The target is a flavin reductase from Thermoprotei, possibly one domain of the full protein.

Target sequence: MELADIFRDVMRRYPTGVTVVTSYLEGAPSGLTVNSFTSISIKPPTIGVFITTGSTGYRAIRSTGLYAVNILKHDQDWIAKRFSLDPPGKRFIDLRWFRSRVLGLPVISDSLAYIEAKVVSEIDIADHTLFVGEVVSAEILNDAEPLVYHMRTYKKV

Starting binder, a 65-residue minibinder and the first baseline: SNKKIVDKYLIENGPDLEFEDYLVEAINEFMKKKGLPTVDQDKISFKEFLDKYVDIIAEWILEKQ

Every structure and every effect on binding described here is a model's prediction; none has been measured.

The first trial is Ala26→Leu, in helix 2 of the binder. Taken alone, this variant is predicted to bind the target less tightly than the baseline, which stays unchanged. Ala26 only grazes target Leu85, while Leu26 rests firmly against it. Elsewhere, however, binder Glu25 loses its salt bridge with target Lys81 and binder Trp60 loses its contact with Leu85. The larger side chain probably gains its own contact at its neighbours' expense.

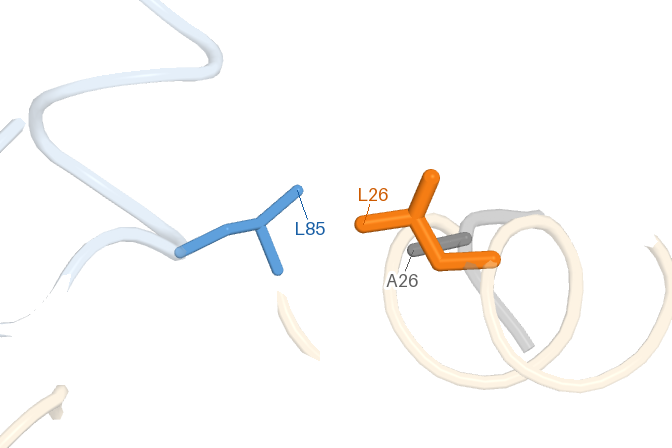
Ala26→Leu beside target Leu85, with the old side chain gray, the new one orange and the target's residues blue. Dashes in these pictures mark polar contacts in a single prediction; some don't hold up in repeat predictions, and the text doesn't count them.

The second trial is Asp16→Pro, in the loop just before helix 2. By the model's reckoning, the variant is a weaker binder than the baseline, so Asp16 stays. Asp16 lies at the margin of the interface, near target His128; Pro16 is equally marginal, near target Asn35. Binder Glu12 and Glu18 even gain hydrogen bonds, to the backbone of Thr56 and to Asn35. The contacts do not explain the loss.

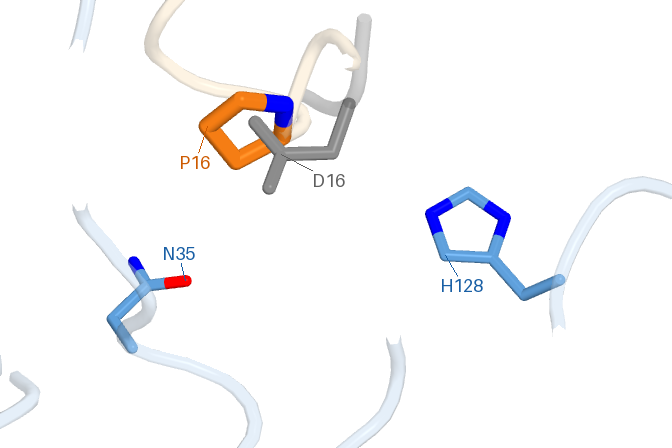
Asp16→Pro, with target residues Asn35 and His128.

The third trial joins Glu25→Phe in helix 2 + Gln65→Glu at the C-terminal end. Predicted binding verdict with both in the binder: worsened. Neither is kept. Glu25 forms a salt bridge with target Lys81; Phe25 lies against target Arg152 instead. Residue 65 keeps its backbone hydrogen bond to target Lys90, and Glu65 also touches Pro87. The lost charge pairing at position 25 is a likely cause, though the trial cannot separate the swaps.

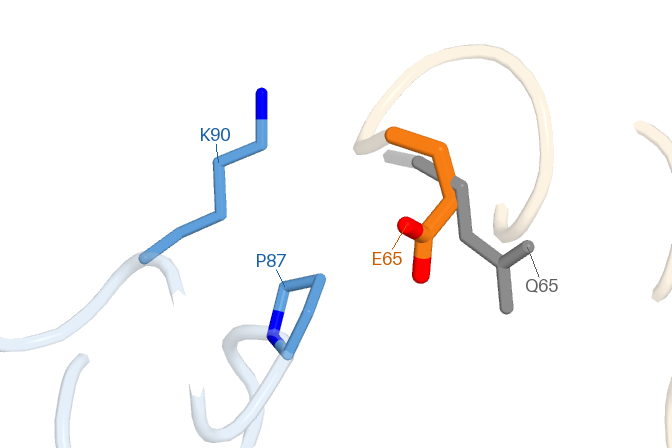
Gln65→Glu near target Pro87 and Lys90.

The fourth trial is Asp21→Glu + Glu25→Lys, both in helix 2, + Asp42→Tyr in a loop. Applied to this binder, the trio is predicted to be severely detrimental to binding, and the baseline stands. In the baseline, Asp21 pairs with target Arg12 and Arg152, Glu25 with Lys81, and Asp42 with Arg152. The model cannot place the variant reliably, so its new contacts are unknown. Lys25 would bring positive charge towards a lysine, and Tyr42 removes a negative charge, which plausibly hurts; the share of each swap is unresolved.

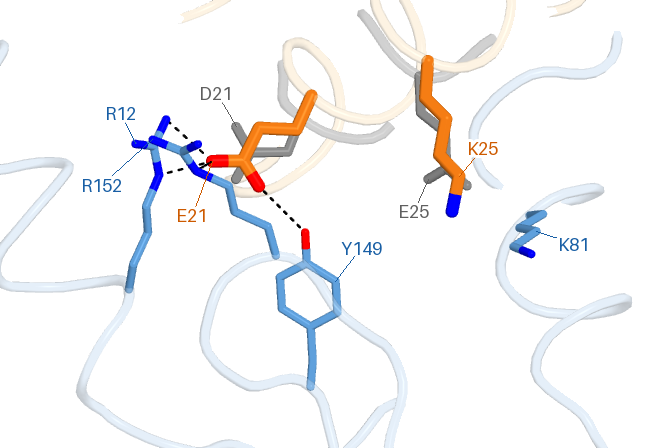
Asp21→Glu and Glu25→Lys, with target Arg12, Lys81, Tyr149 and Arg152.

The fifth trial is Phe19→Tyr, in helix 2. With Tyr19 installed, the binder is expected to prove inferior, so Phe19 remains. Phe19 lies against target Leu85. Tyr19 keeps that contact and adds one with target Ser84, so lost contact is not the explanation. The added hydroxyl may simply be unwelcome beside a greasy leucine.

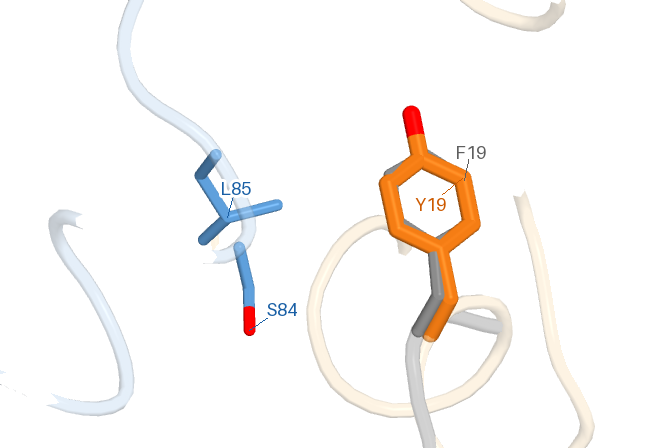
Phe19→Tyr beside target Ser84 and Leu85.

The sixth trial is Glu18→Leu, in helix 2. Taken alone, this variant is predicted to bind the target more tightly than the baseline, and Leu18 is carried forward. Both side chains lie against target Asn35 and Tyr149, but Glu18 has no positively charged partner there. A nonpolar side chain probably suits the tyrosine's ring better. Nearby, binder Leu17 now reaches target Arg12, and binder Asp21 gains a hydrogen bond and packing with Tyr149.

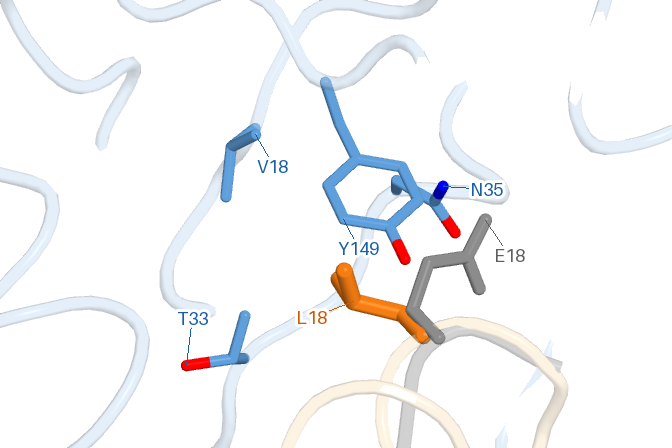
Glu18→Leu among target Val18, Thr33, Asn35 and Tyr149.

The seventh trial is Asn13→His in helix 1 + Glu20→Arg in helix 2 + Gln65→Met at the C-terminal end. By the model's reckoning, the variant is a weaker binder than the baseline, and none of the three is kept. His13 retains Asn13's hydrogen bond to target Arg91 and adds one to the backbone of Ser84. Met65 keeps the backbone bond to Lys90. Glu20, however, had a salt bridge with target Arg8, and Arg20 finds no steady partner. Putting like charges together there is the likeliest fault, though not an isolated one.

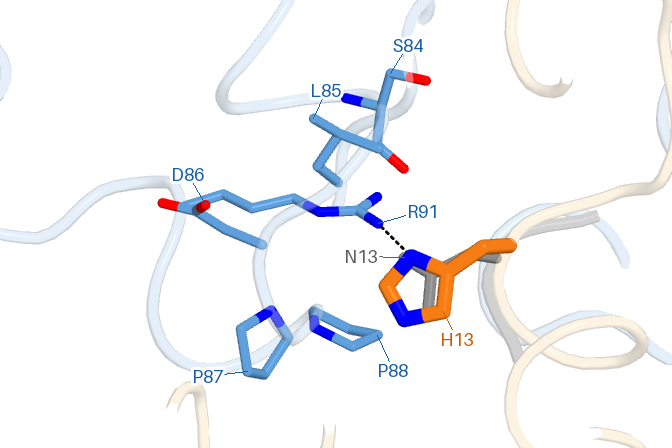
Asn13→His, with target residues Ser84 to Pro88 and Arg91.

The eighth trial is Asn13→Gln, in helix 1. Predicted binding verdict with Gln13 in the binder: steady. The baseline keeps Asn13. Asn13 hydrogen-bonds to target Arg91; Gln13 instead bonds to the backbone of Ser84, Leu85 and Asp86. Meanwhile, binder Asp21 loses its packing against Tyr149. The longer amide perhaps exchanges one set of polar contacts for another of similar worth.

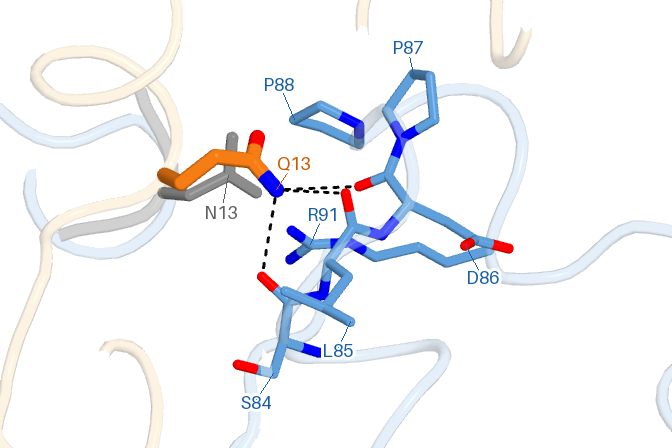
Asn13→Gln, with target residues Ser84 to Pro88 and Arg91.

The ninth trial is Phe19→Met, in helix 2. Applied to this binder, it is predicted to be neutral for binding, and Phe19 stays in the baseline. Phe19 lies against target Leu85, whereas Met19 makes only light contact with Ser84 and Leu85. Binder Leu23 also loses its hold on Leu85. Since methionine is nonpolar too, this spot may need greasy character more than an aromatic ring.

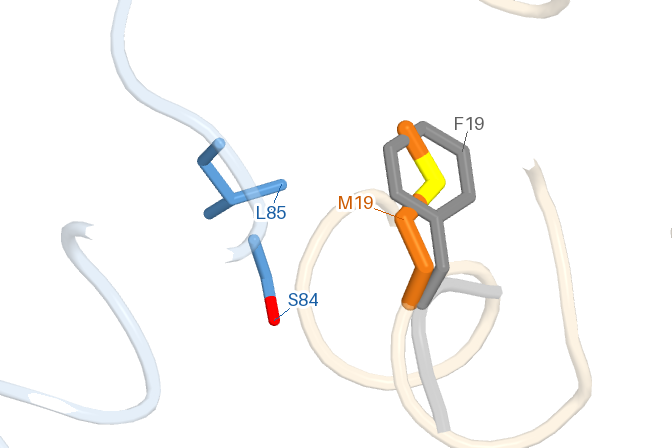
Phe19→Met beside target Ser84 and Leu85.

The tenth trial is Asp21→Ile + Tyr22→Ile, neighbours in helix 2. With both installed, the binder is expected to prove inferior, and the baseline is unchanged. Asp21 has a salt bridge with target Arg12 and a hydrogen bond to Tyr149; Ile21 can only lie against them. Ile22 keeps Tyr22's contacts with Lys81, Ser84 and Leu85 but loses Ala80. The missing charge at position 21 is a reasonable suspect, though the smaller side chain at 22 may contribute.

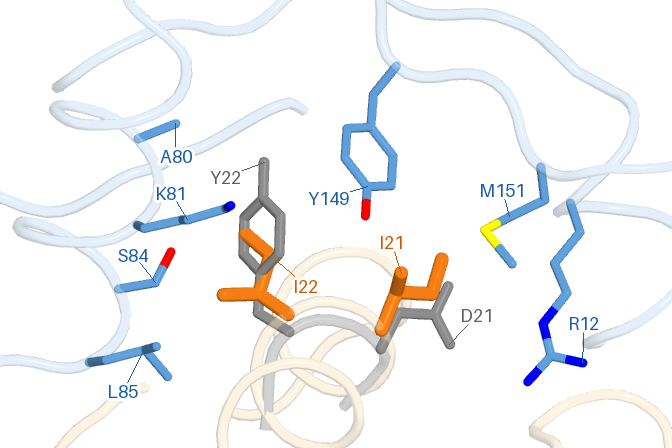
Asp21→Ile and Tyr22→Ile, with target Arg12, Ala80, Lys81, Ser84, Leu85, Tyr149 and Met151.

The eleventh trial is Ile11→Leu in helix 1 + Leu17→Ile in helix 2. Taken together, they are predicted to make the binder hold the target more tightly than the baseline does, and both are carried forward. Residue 11 remains peripheral, shifting from target Ser55 to Thr52. Ile17 keeps Leu17's packing against Arg8, Met11 and Arg12. The visible gain is at binder Glu12, which now packs against Ser55 and Thr56 and hydrogen-bonds to the backbone of Thr56. A subtle change of shape may allow this, but neither swap can claim the credit.

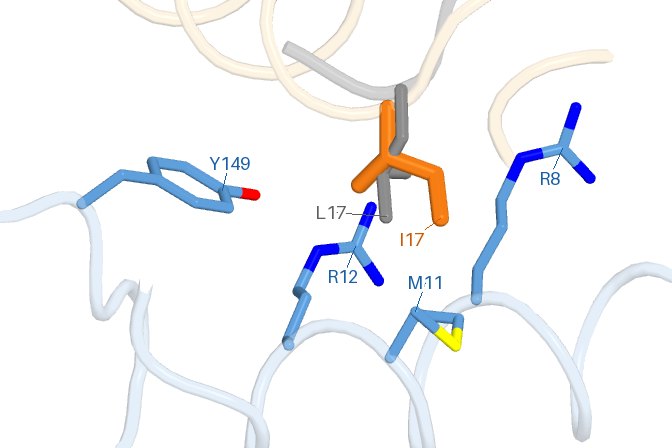
Leu17→Ile, with target Arg8, Met11, Arg12 and Tyr149.

The twelfth trial is Asn13→Phe in helix 1 + Phe19→Tyr in helix 2. By the model's reckoning, the variant is a weaker binder than the baseline, and both swaps are dropped. Asn13 now sits only lightly near target Ser84 and Arg91. Phe13 contributes a backbone hydrogen bond to Thr52, but its ring finds no contact. Tyr19 bonds to the backbone of Thr33 and touches Ser84, yet gives up Leu85. An exposed greasy ring and a misplaced hydroxyl are both plausible costs.

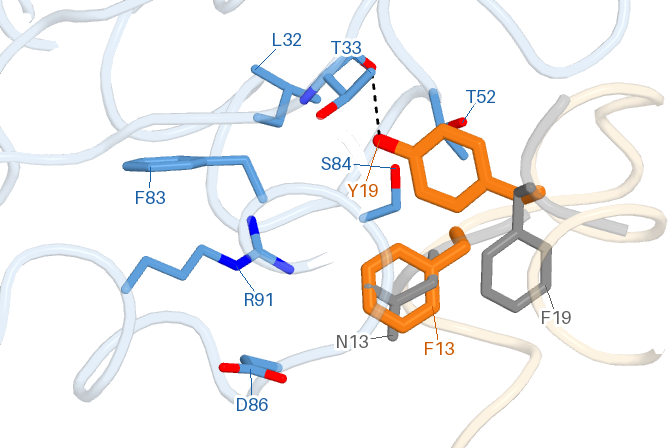
Asn13→Phe and Phe19→Tyr, with target Leu32, Thr33, Thr52, Phe83, Ser84, Asp86 and Arg91.

The thirteenth trial is Tyr9→Ile in helix 1 + Leu23→Val in helix 2. Predicted binding verdict with both in the binder: much worsened. The baseline stays. Tyr9 hydrogen-bonds to the backbone of target Leu85; Ile9, whose side chain cannot form such a bond, has no steady contact. Residue 23 touches Leu85 only lightly either way. The lost bond is therefore the likelier cause, although the swaps were not tested apart.

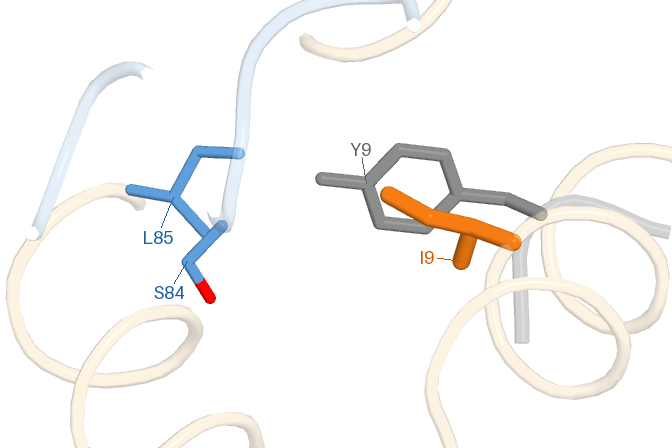
Tyr9→Ile near target Ser84 and Leu85.

The fourteenth trial is Glu12→Asp in helix 1 + Glu20→Arg in helix 2 + Asp42→Asn in a loop. Applied to this binder, the trio is predicted to be severely detrimental to binding, and none is kept. Asp12 keeps only backbone hydrogen bonds with target Thr56, losing Glu12's side-chain contacts with Ser55, Thr56 and Pro88. Arg20 replaces a salt bridge with a faint touch on Arg8. Asn42 still hydrogen-bonds to Arg152, but without charge. Weakened charge pairing probably accounts for much of the damage, in unknown shares.

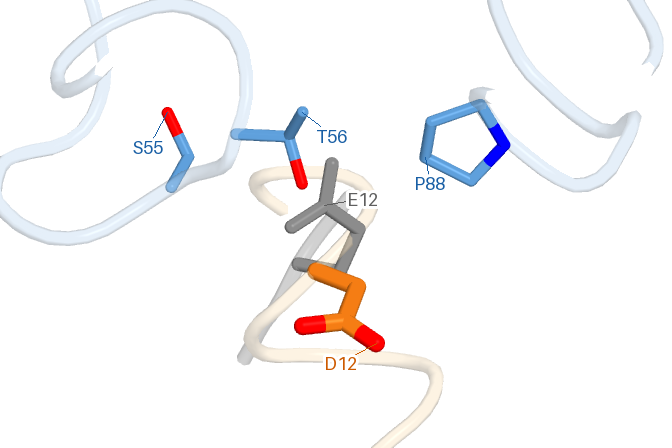
Glu12→Asp, with target Ser55, Thr56 and Pro88.

The fifteenth trial is Glu12→Phe in helix 1 + Ile17→Met + Phe19→Met in helix 2. With all three installed, the binder is expected to prove inferior, and the baseline holds. Phe12 keeps backbone hydrogen bonds with target Thr56, but its side chain replaces none of Glu12's contacts. Met17 loses Arg12 while retaining Arg8 and Met11, and Met19 touches Ser84 and Leu85 lightly. Losing the polar reach of Glu12 may matter most, but the trial does not isolate it.

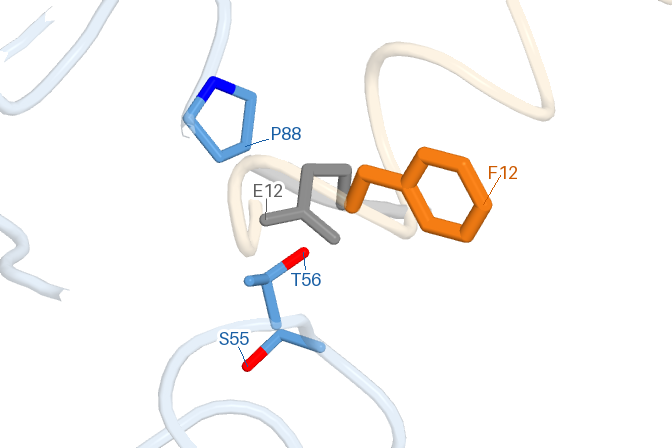
Glu12→Phe, with target Ser55, Thr56 and Pro88.

The sixteenth trial is Asn13→Gln in helix 1 + Pro15→Tyr in the following loop + Phe19→Met in helix 2. Taken together, they are predicted to make the binder hold the target more tightly than the baseline does, and all three are carried forward. Gln13 hydrogen-bonds to Arg91 and to the backbone of Ser84, Leu85 and Asp86. Pro15 merely packs against target Asp127; Tyr15 adds contact with Thr52 and hydrogen bonds to Thr52, His128 and Asp127. Met19 again sits lightly by Leu85. Gln13 and Met19 were each neutral alone on an earlier baseline, so Tyr15, with its ring and hydroxyl, is a plausible main contributor, though unproven.

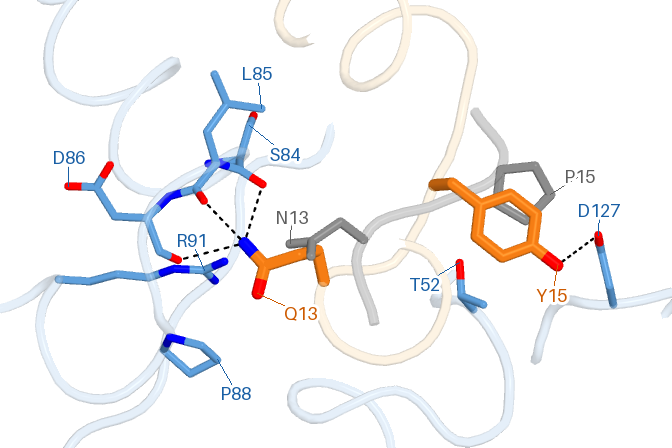
Asn13→Gln and Pro15→Tyr, with target Thr52, Ser84, Leu85, Asp86, Pro88, Arg91 and Asp127.

This last variant is the best design overall, predicted to bind far more strongly than the starting binder.

Final binder sequence: SNKKIVDKYLLEQGYDILMEDYLVEAINEFMKKKGLPTVDQDKISFKEFLDKYVDIIAEWILEKQ

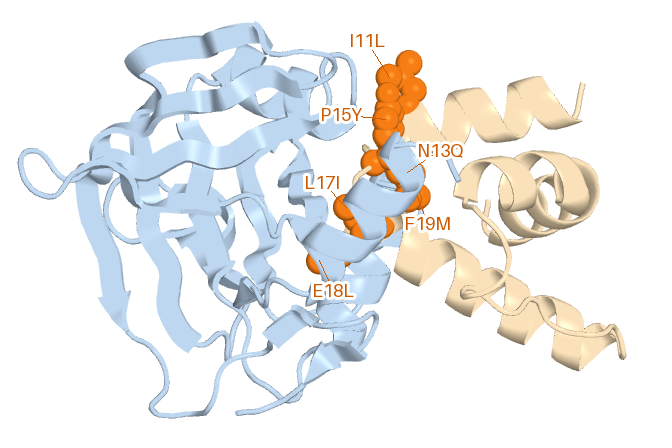
The whole final complex, with the target pale blue, the binder pale orange and the side chains that differ from the start shown as orange spheres.

What the predictions favor on this target is a greasy centre ringed by well-matched charges. Around target Leu85, position 19 should be nonpolar: phenylalanine and methionine are level, while tyrosine loses alone and in company. Position 18 wants leucine against Tyr149, the clearest single gain. Position 17 suits leucine or isoleucine, and position 26 should stay small.

Target Arg8, Arg12 and Arg152 call for acids at binder positions 20, 21 and 42. Every replacement there loses, though always alongside other swaps. An acid facing Lys81 also looks useful; in the final model Glu29 fills that role rather than Glu25.

Polar reach matters at the edges. Tyr9 appears valuable for its bond to the backbone of Leu85, Glu12 for its place beside Thr56, and Gln13 for the backbone from Ser84 to Asp86. Tyr15 is promising near Thr52 and Asp127. The predictions advise against arginine facing Arg8, lysine facing Lys81, phenylalanine at positions 12 or 13, and proline at 16, with firm single-swap evidence only for the last.